Client: The target is large ribosomal subunit protein bL9 from Cytomitobacter: MKKTSHLISVVLKERLRGRGLPGDVVSVKRGYALNFLIPEGRAVMATKPNLEMLEQKRNDWLSIDEKRKAEGKAIKDQIDKITIDIEHNTVDGFRLYGSISSKEIIMQLADKGFAIKKEDIVMKPIKEIGSFTAQIHTYGNQSNITINVKSPEVIE

The starting minibinder is: SPPLPGETPDERRLREMLEAAAMAYKLIVGALARAASSDLSGEEKERELSHARNLMPALGDMLENAVELIERMQQ

Modelled complex:
């Protein structure tokens, strides 16, 4: 039996970055909805009962969204003040041995008191010494942080 | 919704699709009526217009899926 990939319609219960606000009906990949959004309570199938529930609760959901967006603004303002300095071994003084991924940035932010999920950080893997930028999303807000990568200090 | 007596799985899916489409239409019309009202601020009106605009593609998808299901049921 051939399985075809389809988009399905869901009602958002919370803000989904790049897709919509609470109460919006959006089309998403079936697997994303069924294996992630719906089980985590972030969306429901766009059925008649759920669309009726949307109409009854939309104002409440939007009020909660505005409160969470304001909280995210406060976090954004704090993160805007951060520069991350990372030491990483190099192959030749320039190219990194391996690469620096979002996992390392999330750990650095956690050490500074900020819990950032992997889905909320956008960056390319860093493969060389230099200064780079990552986007951090904080529920309806965005911050750009600077990442400075340098070689470990040499003991004299 | 629960299945009706004697309803096939395809008949149930079609009924649910049509019910969802009818509700989406009702919500679109409701949002547009509220946006046309003199009771809302400009920001509130834009929110209602945006809500209606976001529902329109969803309604289109629901109707298109219903047509496709009907065609498959007729084979």
């Amino acid at each position: 039996m051939k399985k075809t990939s389809h988009l399905i319609s869901v009602v958002l219960k919370e803000r989904l970055r790049g897709r919509g606000l609470p109460g919006d009906v959006v089309s998403v990949k079936r697997g994303y909805a069924l294996n992630f959004l719906i089980p985590e309570g972030r969306a429901v199938m766009a059925t008649k009962p759920n669309l009726e529930m949307l109409e009854q609760k939309r104002n409440d959901w939007l009020s909660i969204d505005e409160k969470r967006k304001a909280e995210g603004k406060a976090i954004k303002d704090q993160i805007d003040k951060i520069t991350i300095d990372i030491e990483h071994n190099t192959v030749d003084g320039f190219r990194l041995y391996g690469s620096i991924s979002s996992k390392e940035i999330i750990m650095q932010l956690a050490d500074k008191g900020f819990a950032i999920k992997k889905e909320d950080i956008v960056m390319k893997p860093i493969k060389e010494i230099g200064s780079f930028t990552a986007q951090i999303h904080t529920y309806g807000n965005q911050s750009n942080i600077t990442i400075n990568v340098k070689s470990p200090e040499v003991i004299e | 919704s629960p299945p009706l007596p004697g309803e096939t799985p395809d008949e149930r899916r079609l009924r649910e699709m049509l019910e969802a489409a009818a509700m989406a239409y009702k919500l679109i019309v409701g949002a547009l009526a509220r946006a046309a009202s003199s009771d809302l601020s400009g920001e509130e009106k834009e929110r209602e217009l945006s809500h209606a605009r976001n529902l329109m593609p969803a309604l289109g998808d629901m109707l298109e899926n219903a047509v496709e299901l009907i065609e498959r049921m007729q084979q």

Consultant: All structures and binding effects here are computed from modelled interfaces, and none is measured.

Client: The first trial makes M23->A and L55->A. Binder M23 in helix 1 rests against target K48, L51 and E52, and L55 in helix 2 against target V25. What happens?

Consultant: Predicted affinity rises, and this becomes the parent. A23 still meets K48 and L51, while A55 only grazes V25. Binder L27, H51 and A58 gain contact with target L54, D24 and V26 respectively. Less bulk may let the helices settle closer, though neither mutation is isolated.

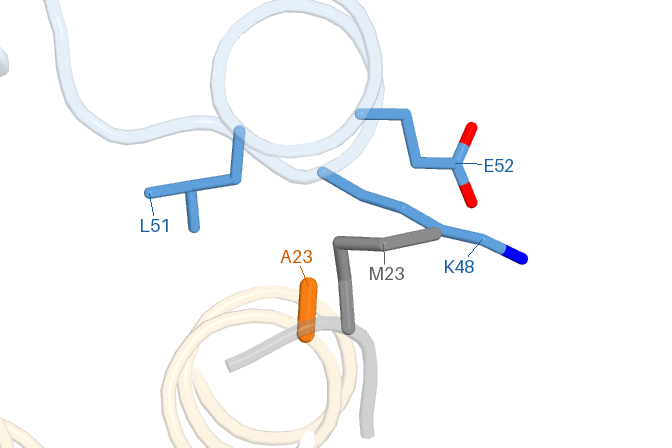
M23->A beside target K48, L51 and E52, with the old side chain gray, the new one orange and target residues blue. Dashes in these pictures mark polar contacts in a single prediction; some don't hold up in repeat predictions, and the text doesn't count them.

Client: What about A20->I with A23->N? A20 touches target T47, and A23 touches K48 and L51.

Consultant: This is expected to be a much weaker binder, with no reliable binding arrangement. Branched isoleucine may crowd T47, or polar asparagine may suit L51 poorly.

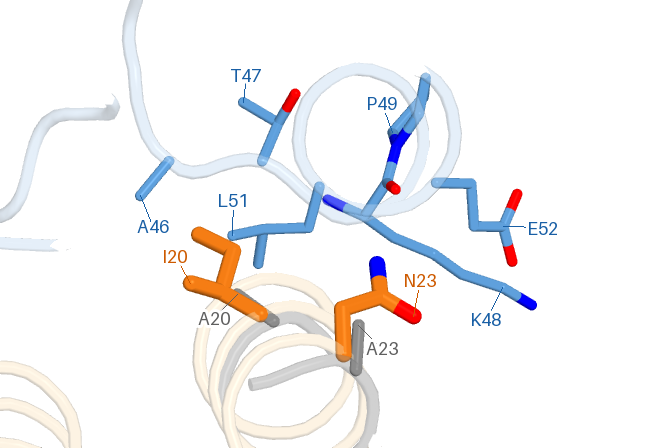
A20->I and A23->N overlaid on the parent's pose, near target T47, K48 and L51.

Client: Next are L27->W and E64->N. L27 lies against target L51, L54 and E55, while E64 skims K2 and T4.

Consultant: Predicted affinity falls sharply. W27 keeps L54 and E55 but loses L51, and N64 remains peripheral. The large ring probably fits poorly against the target helix.

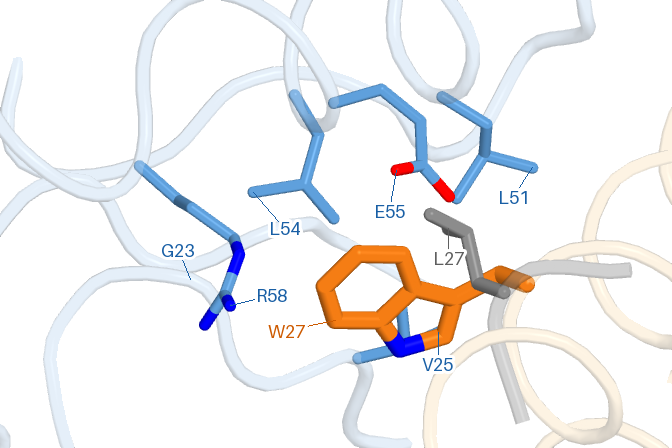
L27->W with target L51, L54 and E55.

Client: And L27->Q with D61->N? L27 has those same partners. D61 forms a salt bridge with target K2, touches T4 and hydrogen-bonds to S27.

Consultant: The variant is expected to be a weaker binder. Q27 hydrogen-bonds to E55 and the L51 backbone, while N61 shifts to target L7. The new bonds may not repay the lost hydrophobic packing and D61 contacts.

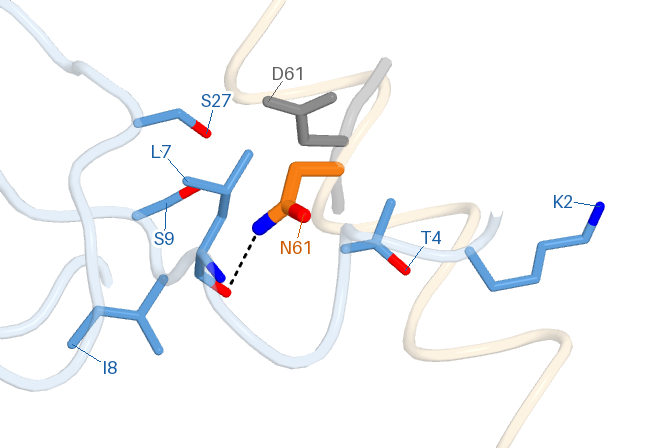
D61->N among target K2, T4, L7 and S27.

Client: Consider E48->M and D61->L. Binder E48 pairs with target R58, and D61 meets K2, T4 and S27.

Consultant: Predicted affinity drops steeply, and no dependable pose emerges. Both mutations remove an acid facing a positive target residue, a plausible cause.

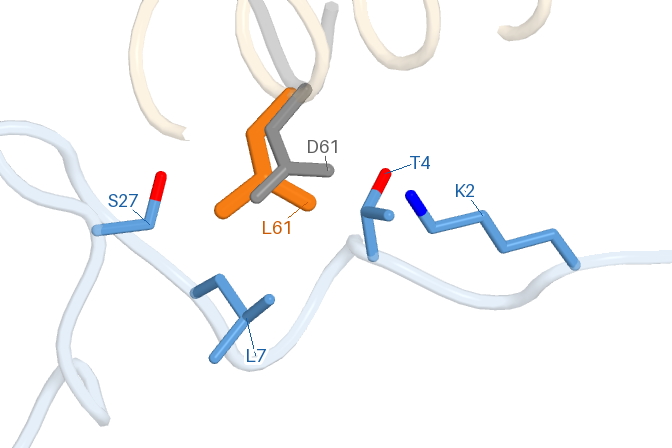
D61->L overlaid on the parent's pose, near target K2, T4 and S27.

Client: How about R34->Q and E64->W? R34 bridges to target E55, though it is also near positive R58. E64 brushes K2 and T4.

Consultant: A far weaker binder is expected, and its placement is uncertain. Glutamine cannot reproduce the salt bridge, although the bulky tryptophan could also be responsible.

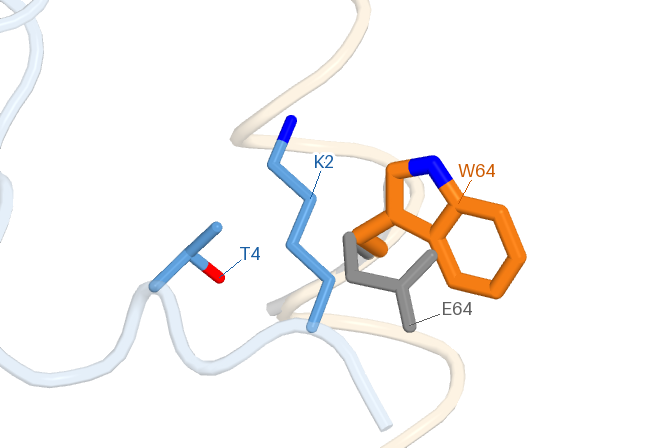
E64->W overlaid on the parent's pose, near target K2 and T4.

Client: Another trial pairs R47->A with D61->E. Binder R47 leans on target L62, and D61 again has K2, T4 and S27.

Consultant: Predicted affinity falls. A47 has no lasting contact, and E61 moves to L7, giving up aspartate's partners. Binder N65 also loses its hydrogen bond to T4. Charge alone seems insufficient at 61, but the lost packing at 47 may matter too.

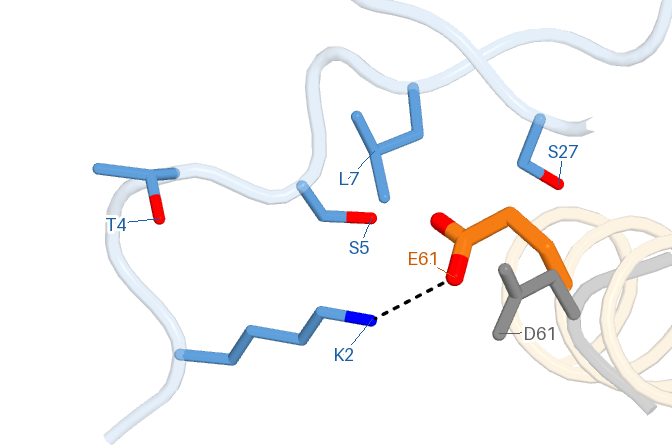
D61->E with target K2, T4, L7 and S27.

Client: What of P5->E and N65->D? Binder P5 is in a loop with no stable target contact, and N65 hydrogen-bonds to T4.

Consultant: Predicted affinity is about unchanged, so the parent stays. E5 remains uninvolved. D65 forms a salt bridge with target K3, while D61 loses K2 and T4 and touches K3. The gains and losses may cancel.

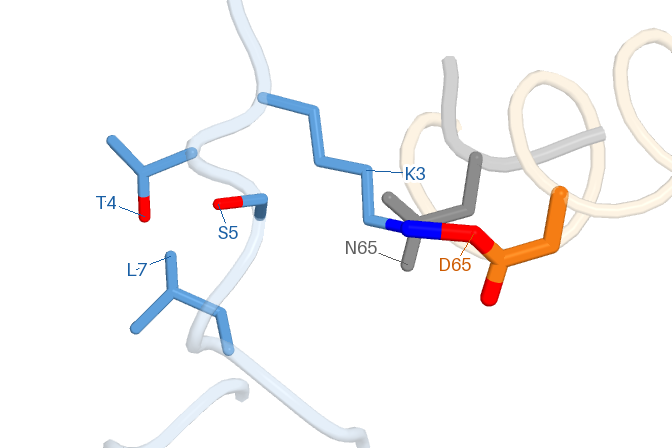
N65->D beside target K3 and T4.

Client: Then R47->M and E64->R, where R47 contacts target L62 and E64 lightly touches K2 and T4?

Consultant: This is expected to bind about as well as the parent, which is kept. M47 only brushes L62, and R64 skims M1, K2 and T4. Neither original charge appears essential.

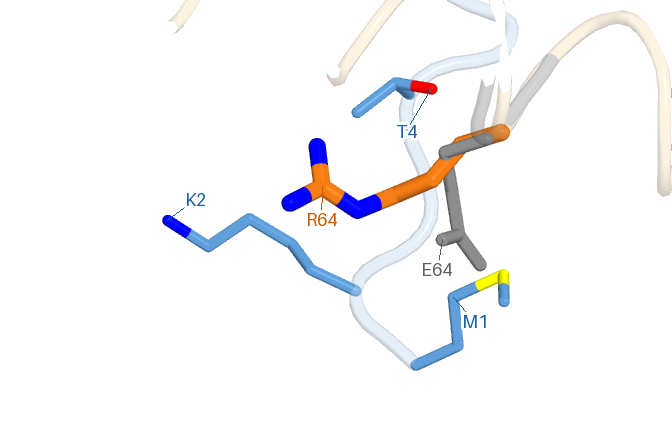
E64->R near target M1, K2 and T4.

Client: Now H51->R and D61->S. Binder H51 hydrogen-bonds to target D24, and D61 engages K2, T4 and S27.

Consultant: A weaker binder is expected. R51 forms salt bridges with D24 and E55 but presses against the like charge of R58. S61 retains only S27, and binder L27 loses L54. Repulsion or the lost contacts may outweigh the new bridges.

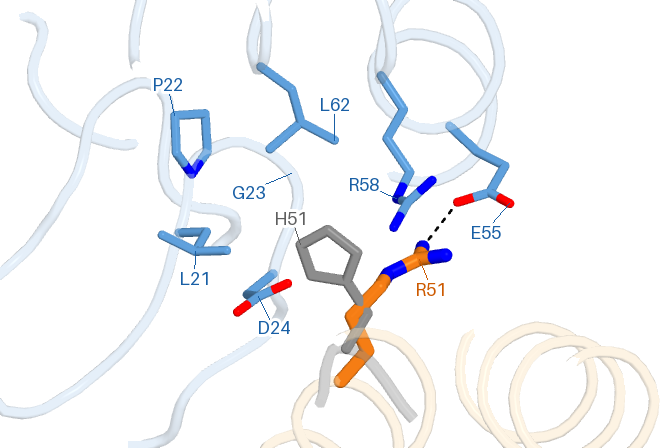
H51->R among target D24, E55 and R58.

Client: What do L27->I and E64->K do? L27 sits against target L51, L54 and E55, and E64 grazes K2 and T4.

Consultant: Predicted affinity rises, making this the new parent. I27 contacts L51 and E55, while K64 has no persistent partner. Binder H51 gains a hydrogen bond to E55 and A55 settles onto V25, although D61 loses its K2 bridge. Isoleucine may seat the helices better while staying hydrophobic, but the mutations' effects cannot be separated.

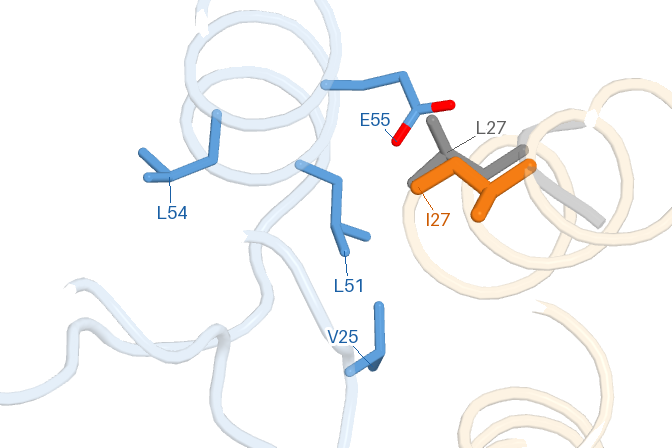
L27->I beside target L51, L54 and E55.

Client: Take A23->M with Q74->L. A23 touches target K48 and L51, while Q74 has no regular contact.

Consultant: Predicted affinity holds about level, and neither mutation is kept. M23 meets L51 and E52, and L74 stays uninvolved. Trading K48 for E52 looks like an even exchange.

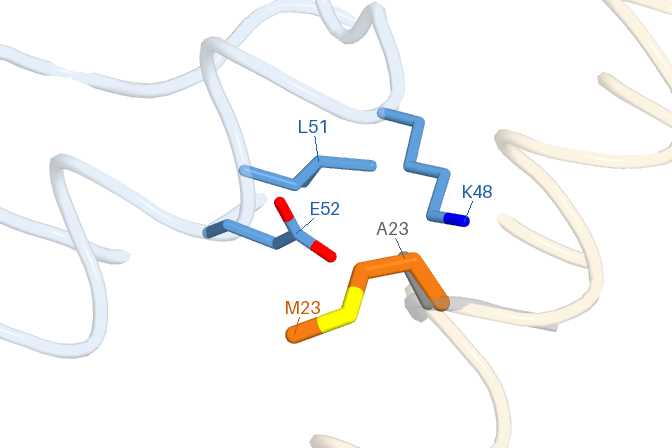
A23->M with target K48, L51 and E52.

Client: And E19->F with R34->N? Binder E19 rests on target K48, and R34 pairs with E55.

Consultant: There is a large fall in predicted affinity, with no trustworthy pose. Asparagine lacks arginine's reach and charge, and phenylalanine removes an acid beside a lysine. Either could be costly.

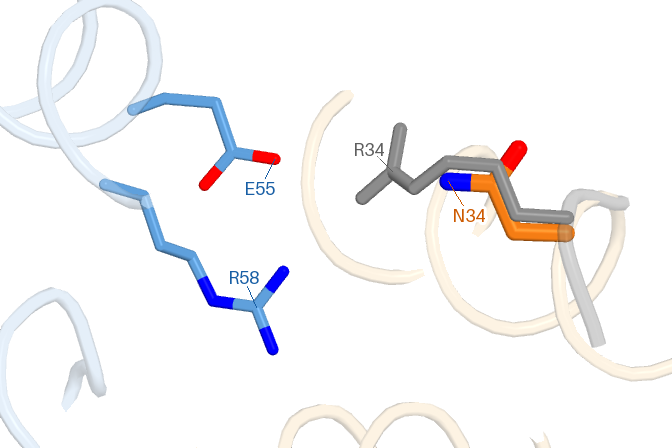
R34->N overlaid on the parent's pose, near target E55 and R58.

Client: How do I27->D and R34->Y fare? I27 contacts target L51 and E55, and R34 supplies a salt bridge to E55.

Consultant: The result is expected to be a much weaker binder, and the model cannot place it reliably. Together the mutations put an acid beside E55 and remove its positive partner, which is probably unfavorable.

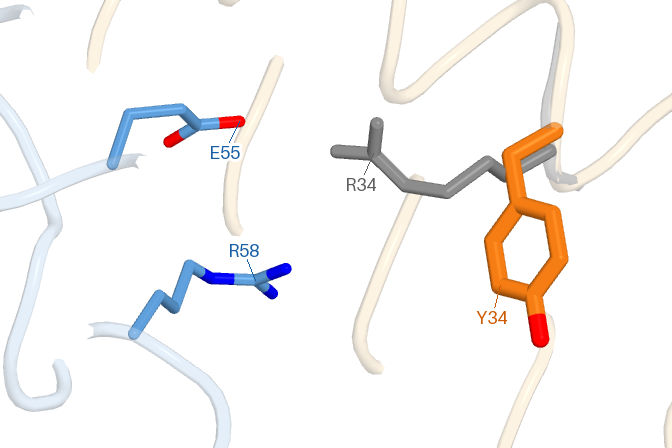
R34->Y overlaid on the parent's pose, near target E55 and R58.

Client: Next come E19->D and H51->Q. E19 touches target K48, while H51 hydrogen-bonds to D24 and E55 and lies against R58.

Consultant: Predicted affinity falls. D19 still touches K48. Q51 hydrogen-bonds to R58 but loses both acidic partners, and binder A55 slips off V25. The change at 51 seems the likelier cause.

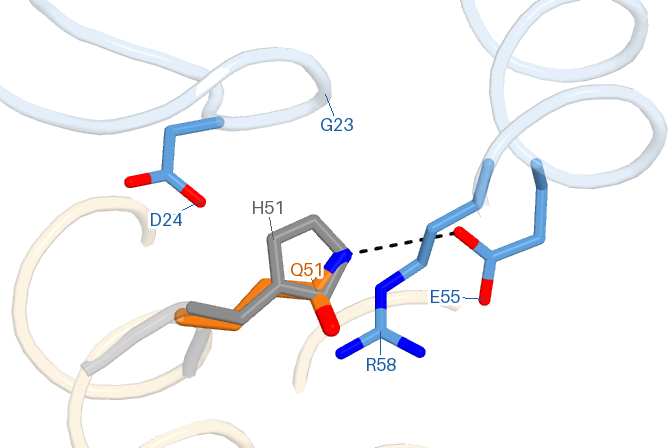
H51->Q among target D24, E55 and R58.

Client: What about A23->M with P57->N? A23 meets target K48 and L51, and P57 in helix 2 just brushes S27.

Consultant: This is expected to be a stronger binder and becomes the parent. M23 again contacts L51 and E52, and N57 still only brushes S27, so the contacts do not explain the gain. A23->M made little difference alongside Q74->L, which points toward P57->N. Removing a proline may steady the helix.

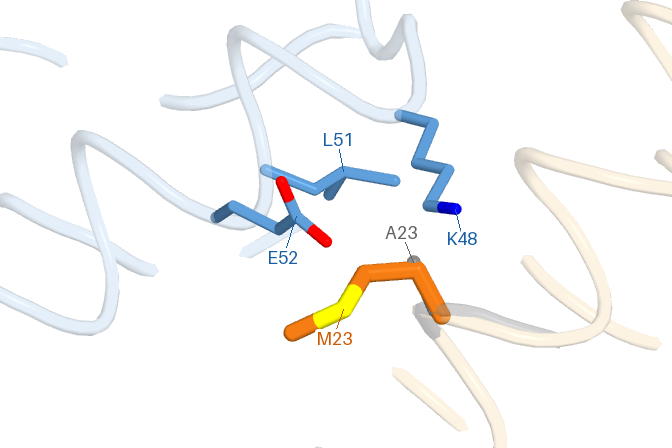
A23->M beside target K48, L51 and E52.

Client: And M23->R with N54->M? M23 lies on target L51 and E52. Binder N54 hydrogen-bonds to D24 and the R19 backbone, and touches V26.

Consultant: Predicted affinity falls a long way, with no convincing pose. Methionine cannot replace asparagine's hydrogen bonds, and arginine brings charge next to hydrophobic L51. Either may contribute.

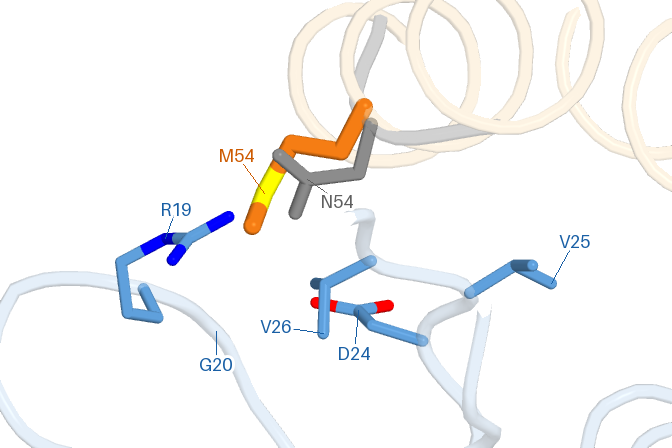
N54->M overlaid on the parent's pose, near target R19, D24 and V26.

Client: Which design is best overall?

Consultant: The current parent, which is expected to be a much stronger binder than the start. It carries L27->I, L55->A, P57->N and E64->K, with M23 restored: SPPLPGETPDERRLREMLEAAAMAYKIIVGALARAASSDLSGEEKERELSHARNAMNALGDMLKNAVELIERMQQ

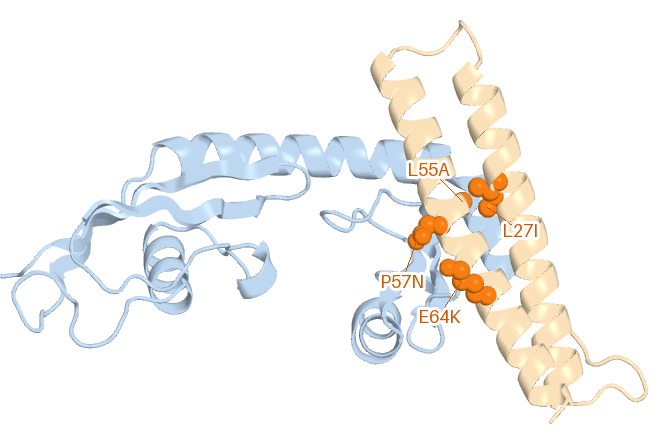
The final complex, with the target pale blue, the binder pale orange and side chains that differ from the start as orange spheres.

Client: What does this target want from a binder?

Consultant: The mutations came in pairs, so single-position lessons are inferences. On binder helix 1, the predictions favor moderate hydrophobic side chains against target L51: methionine or alanine at 23 and isoleucine at 27. They also favor E19 by target K48, small A20 by T47, and R34 paired with E55.

On helix 2, they favor E48 opposite target R58, H51 bonding to D24 and E55, and N54 bonding to D24 and the R19 backbone. Alanines at 55 and 58 cover target V25, and D61 reaches S27 and T4. Asparagine appears preferable to proline at 57, while 64 and 65 tolerate some changes of charge.

The predictions argue against a large ring or a polar side chain at 27, and against replacing R34, H51 or D61, since every variant that did so has lower predicted affinity. New hydrogen bonds and salt bridges are no guarantee of a gain when they displace existing contacts.